The only tryptophan of LYR motif-containing protein 9 from Chlamydomonadales sat on a helical face of this target, where an 81-residue minibinder surrounded it with side chains from two helices. All structures and effects on binding described here came from computer modelling, and none was measured.

Target sequence: MSAPSTALALYRELLRQTKSLPKSTQTYYRHHIRQHYNSHRDEADPERVQHMLERARQDAQWILRKYAPK

Starting binder: SEKEVRKIGEKILSAIKSGDEKAANKAVDAFIKLVKQAKDPILLDFKFFNVMDEAADAVYDDPKGMAVFNKARNKFYEEAQ

Predicted structure:
């Protein structure tokens, strides 16, 4: 419950951010985001959810820095 | 290769779960080498993130494992750019 609402908002934002990436990279990133969401959607512990979301945000920021056009 | 990537990922996870910083650094270095050689490295970046997700879940309440986890993750962030 808490994970789906907060996590869903993050994953939707990450999907919007993929538009700054090269087209082939967008396809892989969208697939990764969806798989990550699905694999963790049932986590009920709020503290674990928060740590998971923070890692996902950091990983996404790192990917965007590495692959986004200058 | 896919088999080599999976084997190195398993070594990273095992080293973090056992709190073995030397083994973790060695395995992460090997993974970074594959990332830097890859034609399409983003696939390997995602595989690393998946391994680290599994590691974080495994060592969540383990301060020694978590310390190795954080160092391994930071090493990748700094060196696989």

That tryptophan, W62, met binder D45 and F49 from helix 3, along with F76, Y77 and A80 from helix 4. Binder I42 and F46 covered a patch around target Y28, while binder D53 and R73 paired with target R55 and D59, respectively. At the far end, the binder's loop residue Y60 lay against target E47, R48 and H51. Every edit was made to the binder, on the best version so far, called the working design.

## Design 1: N50D

N50D, in helix 3, left the ranking about the same. The asparagine had only grazed target H32, and the aspartate formed a hydrogen bond to it. That bond may have merely repaid the cost of drawing a charge out of water, and the edit was not kept.

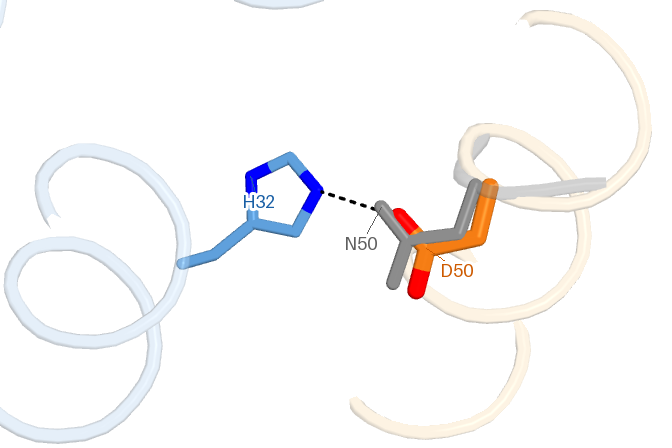
N50D beside target H32, with the old side chain in gray, the new one in orange and the target in blue. Here and below, any dashes link polar atoms that lie close in one sampled model; the text goes by what most predictions agree on, which may be fewer bonds.

## Design 2: D45T+Y60R+Y77F

With D45T+Y60R+Y77F, the binder was predicted to bind far more weakly. T45 lost the salt bridge to target K66 and the hydrogen bond to Y67, and F77 lacked the hydroxyl that had bonded to target Q58 and D59. In the loop, R60 put a positive charge close to target R48. The whole pose shifted too, so no single edit could be blamed.

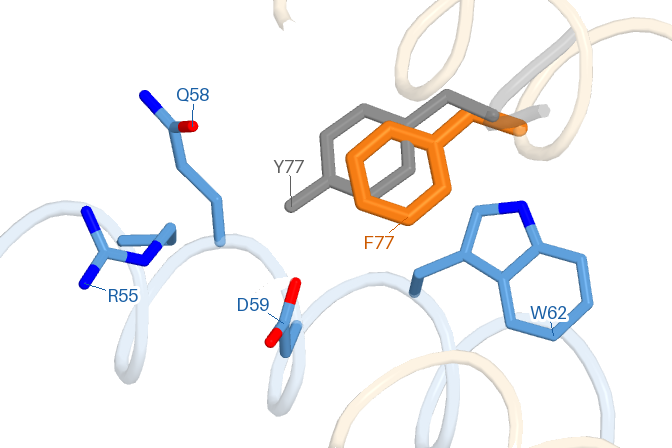
Y77F with target R55, Q58, D59 and W62.

## Design 3: L43K+D45I+Y77F

L43K+D45I+Y77F was predicted to be harmless, but brought no gain and was dropped. K43 still rested on target Y28, I45 traded polar bonds for nonpolar contact, and hydrogen bonds appeared elsewhere to target H32 and H40. F77 lost the same bonds as before, which suggested that Y60R or D45T had mattered more in design 2, unless the new contacts compensated here.

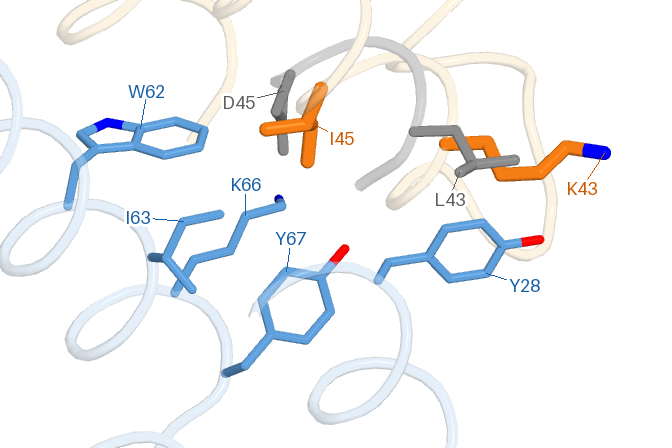
D45I and L43K with target Y28, W62, K66 and Y67.

## Design 4: I42F+L43V+Y60F

The calculation favored I42F+L43V+Y60F, which became the working design. Early in helix 3, F42 set a ring against target T25, Y28 and Y67, while V43 stayed on target Y28. F60 gave up the hydrogen bond to target E47 but kept its other contacts. Nearby, binder D57 and D61 bonded to target R48, and binder M66 reached target H51. Either the added ring between two tyrosines or a better-seated loop could have explained the gain.

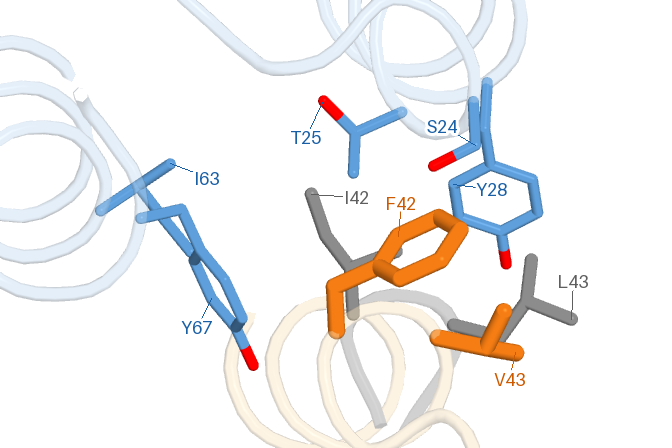
I42F and L43V with target T25, Y28, I63 and Y67.

## Design 5: V35I+V43I+A80L

V35I+V43I+A80L ranked level with the working design. Position 35, in helix 2, remained at the edge of target K66, and I43 met target Y28 as valine had. L80 still touched target W62 but lost its backbone hydrogen bond to target K66. The extra bulk found no new partners.

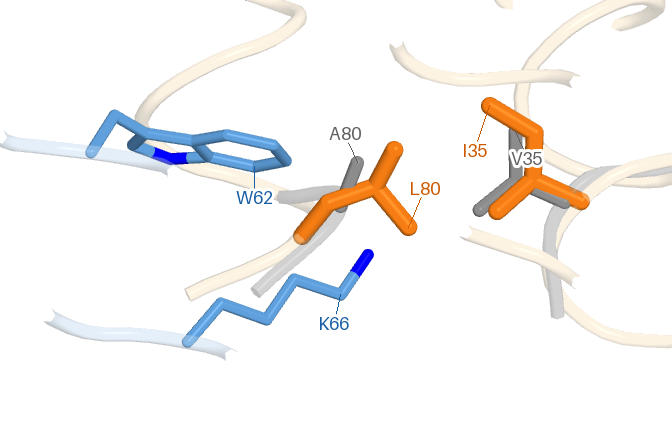
A80L and V35I with target W62 and K66.

## Design 6: D57N

D57N, late in helix 3, made no real difference to predicted binding. This residue bonded to target R48 through its backbone both before and after, which probably explained why its charge was dispensable.

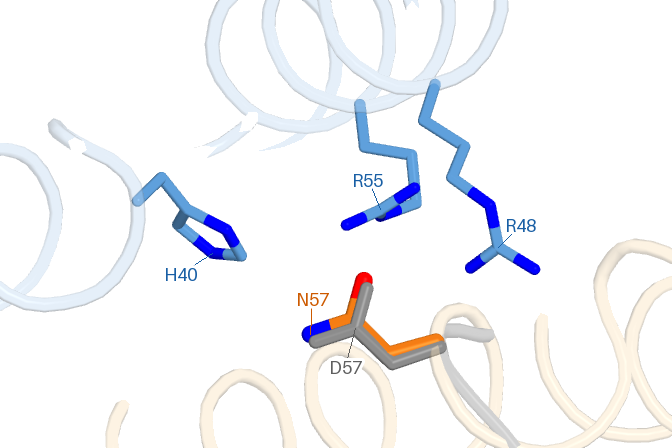
D57N with target H40, R48 and R55.

## Design 7: D53Q+D57N

By the model, D53Q+D57N was less likely to bind. From the middle of helix 3, D53 had bonded to target H36 and H40 and formed a salt bridge with R55. Glutamine made hydrogen bonds to target H36 and R55, but lost H40 and the charge pairing. Since D57N alone had been neutral, D53Q was the likely cause.

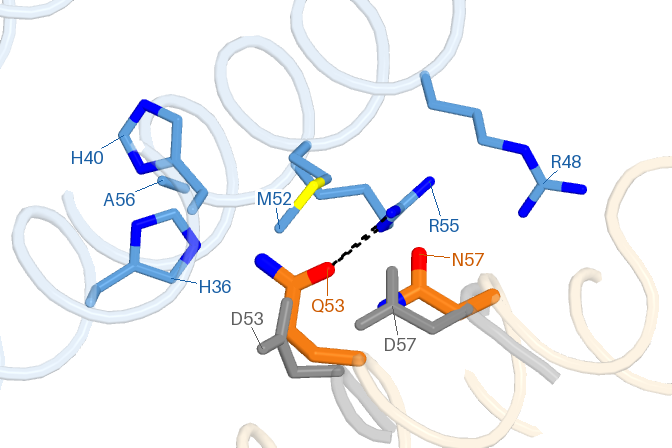
D53Q and D57N with target H36, H40, R48 and R55.

## Design 8: Y77M

The helix 4 edit Y77M was predicted to be harmless. Methionine kept both the side-chain contact and the backbone hydrogen bond with target W62, while the links to target Q58 and D59 disappeared. Covering the tryptophan seemed to matter more than the hydroxyl's bonds, though with nothing gained, tyrosine stayed.

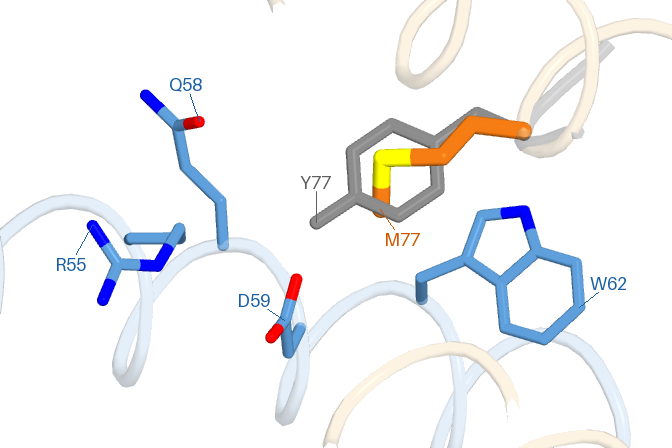
Y77M with target R55, Q58, D59 and W62.

## Design 9: D45L+F46M+F76I

The ranking hardly moved with D45L+F46M+F76I. L45 lost its polar bonds but lay against target W62 and Y67, and M46 reached the same residues as phenylalanine. I76 only brushed target W62. A new salt bridge from binder D57 to target R55 may have offset some of the losses.

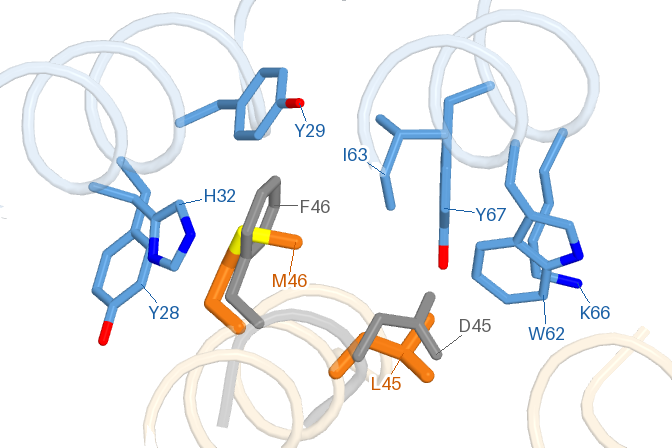
F46M and D45L with target Y28, Y29, H32, W62, I63, K66 and Y67.

## Design 10: F46Y+D53K+A80M

F46Y+D53K+A80M ranked worse. Y46 no longer reached target Y29 and I63, perhaps because its hydroxyl suited that nonpolar spot poorly. K53 reversed the charge that had paired with target R55 and lost the hydrogen bonds to target H36 and H40. M80 preserved alanine's contacts, leaving the two helix 3 edits as the main suspects.

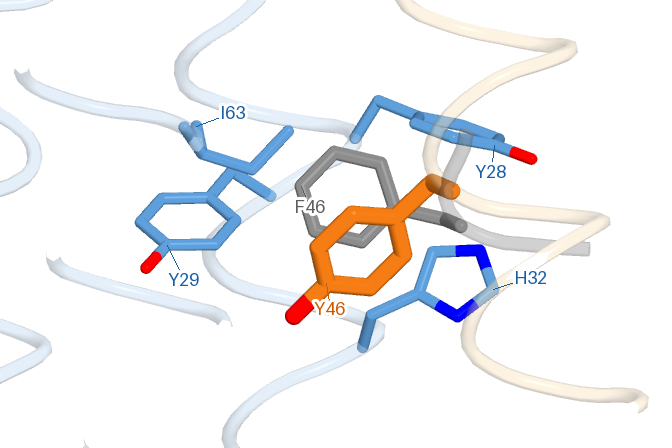
F46Y with target Y28, Y29, H32 and I63.

## Design 11: V43I

On its own, V43I was neither favored nor disfavored by the calculation. Both side chains leaned on target Y28, as leucine and lysine had, so this helix 3 position appeared undemanding. Valine remained.

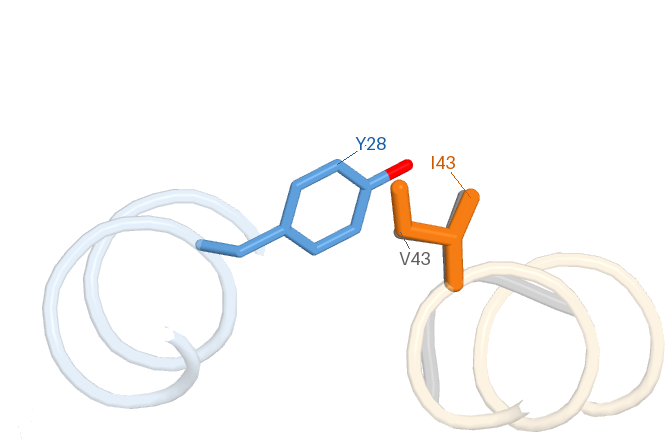
V43I beside target Y28.

## Design 12: F60R+R73Y+A80L

F60R+R73Y+A80L was far less likely to bind, by the model. The binder could not be placed reliably, so only the old contacts offered clues. R73, in helix 4, had formed a salt bridge with target D59 and hydrogen bonds to target R55 and Q58, while F60 had covered target E47, R48 and H51. Either loss could have been costly, whereas A80L had been tolerated in design 5.

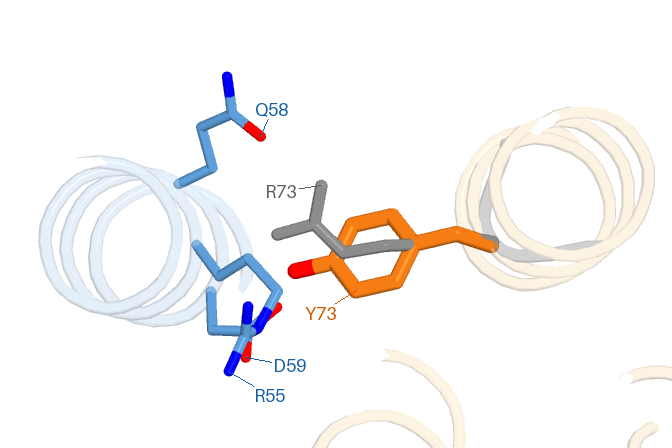
R73Y laid onto the working design's pose, with target R55, Q58 and D59.

## Design 13: D45E+F46Y+F76A

Weaker binding was predicted for D45E+F46Y+F76A. E45 preserved the bonds to target K66 and Y67, but Y46 again missed target Y29 and I63, and A76 was too short to stay on target W62. Lost nonpolar contact at position 46, 76 or both was the plausible reason.

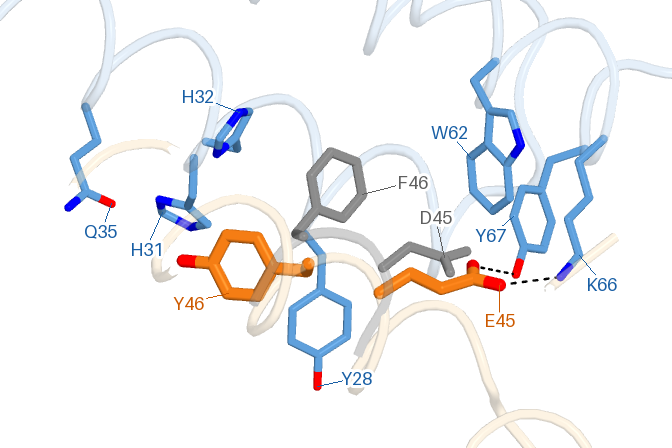
D45E and F46Y with target Y28, H32, W62, K66 and Y67.

## Design 14: F60G+D61S+F69L

The calculation disfavored F60G+D61S+F69L. In the loop, glycine left almost nothing of the ring's contacts, and S61 lost the salt bridge to target R48. In helix 4, L69 fell away from target R55. Binder D57 picked up a salt bridge to target R48, which was apparently too little to compensate.

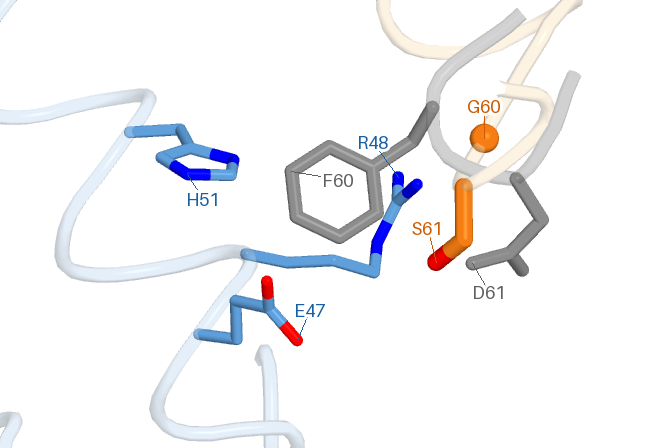
F60G and D61S with target E47, R48 and H51.

## Design 15: D53H+A80V

D53H+A80V was predicted to be harmful. H53 made hydrogen bonds to target H36, R55 and D59, but gave up the salt bridge and the contact with target H40. V80 lost the backbone bond to target K66, a loss tolerated in design 5. This again suggested that hydrogen bonds could not replace the negative charge at binder position 53.

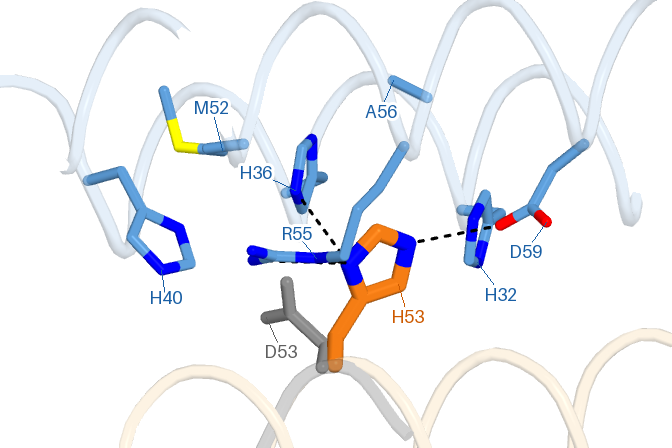
D53H with target H36, H40, R55 and D59.

## Design 16: F60N+F76I+Y77S

F60N+F76I+Y77S ranked far below the working design. N60 held on to target R48 but not to E47 or H51. I76 still touched target W62, whereas S77, unlike phenylalanine or methionine, left it altogether. Stripping large side chains from both ends of the interface probably accounted for the size of the drop.

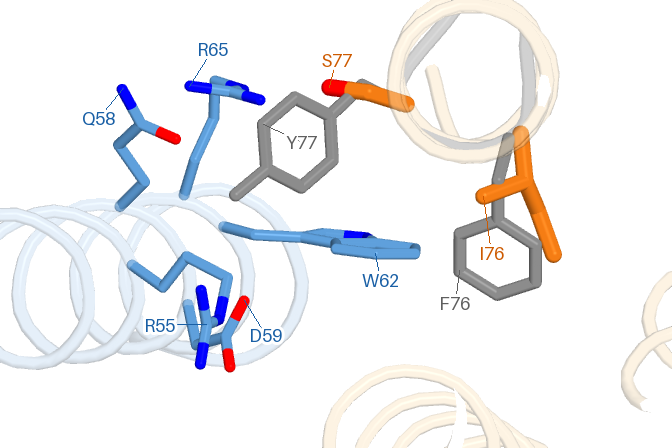
Y77S and F76I with target Q58, D59, W62 and R65.

## Design 17: N50D+D57S

With N50D+D57S, the binder was predicted to bind more tightly, and both helix 3 edits entered the working design. D50 gained a hydrogen bond to target H32, and S57 kept the backbone bond to target R48. N50D had been neutral on the starting binder and D57S was never tried alone, so the contacts did not settle the credit. One possibility was that removing one acid made room for another on an already acidic helix.

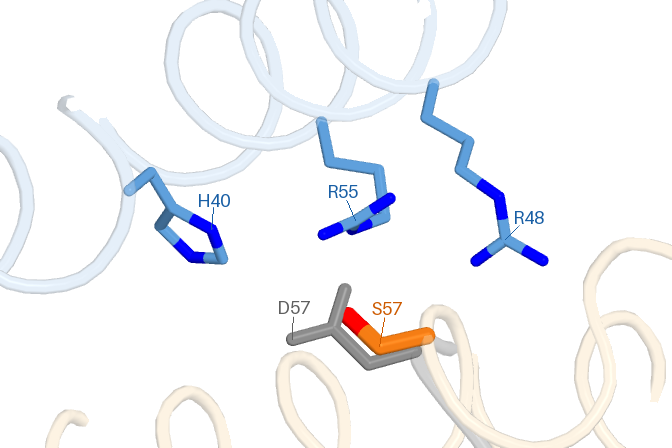
D57S with target H40, R48 and R55.

## Design 18: F46L

F46L ranked better and was carried forward. Leucine touched target Y28, Y29, H32 and I63 just as phenylalanine had, so its partners did not explain the gain. A smaller, branched side chain may simply have fitted more comfortably between helix 3 and the target's rings.

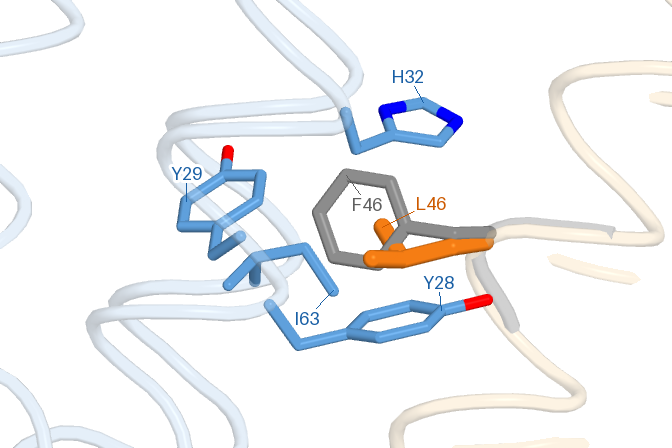
F46L with target Y28, Y29, H32 and I63.

## Design 19: L46F+F76A+Y77R

L46F+F76A+Y77R was less likely to bind, by the model. It undid the previous gain at position 46, and A76 again lost target W62. R77 stayed on that tryptophan and formed a salt bridge with target D59, but also approached the like charge of target R65. The cost of the helix 4 edits could not be separated from that of the reversal.

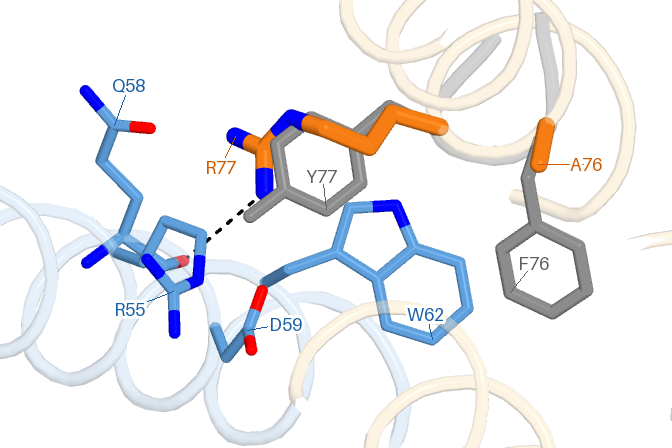
Y77R and F76A with target R55, Q58, D59 and W62.

## What the predictions favored

The best binder was design 18, carrying I42F+L43V+F46L+N50D+D57S+Y60F. It ranked far better than the start, and its interface was modelled with confidence.

Final binder: SEKEVRKIGEKILSAIKSGDEKAANKAVDAFIKLVKQAKDPFVLDLKFFDVMDEAASAVFDDPKGMAVFNKARNKFYEEAQ

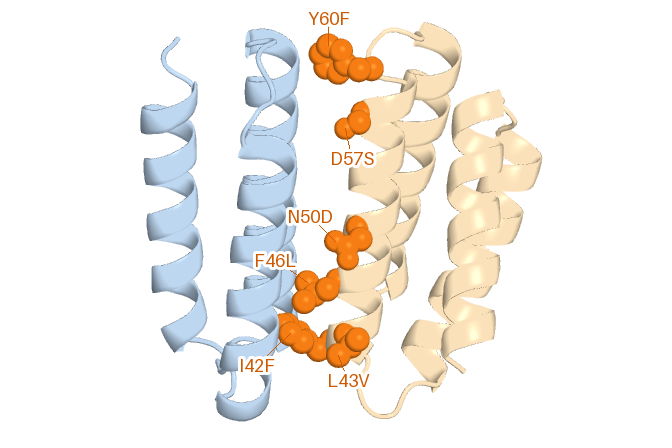
The final complex, with the target in pale blue, the binder in pale orange and the side chains changed from the start as orange spheres.

The predictions favored nonpolar cover over three parts of the target. Around target Y28, leucine was preferred at binder position 46, the only gain traced to a single edit, alongside F42, which arrived in a group. Target W62 was enclosed by binder F49, F76 and a large residue at 77, where tyrosine or methionine served, although F49 was never varied. Against target E47, R48 and H51, every design that held its rank had an aromatic ring at binder position 60.

Between these patches, the calculation favored matched charges, most clearly binder D53 facing target R55, H36 and H40. The best design also paired binder R73 with target D59, binder D61 with target R48 and binder D50 with target H32, though none was shown to help by itself. Binder positions 43, 45, 57 and 80 allowed more freedom.

The changes to avoid, all inferred from combined edits, were replacing D53 or R73, putting arginine or a small residue at 60, placing tyrosine at 46, and shrinking 76 or 77 until it no longer reached the target's tryptophan.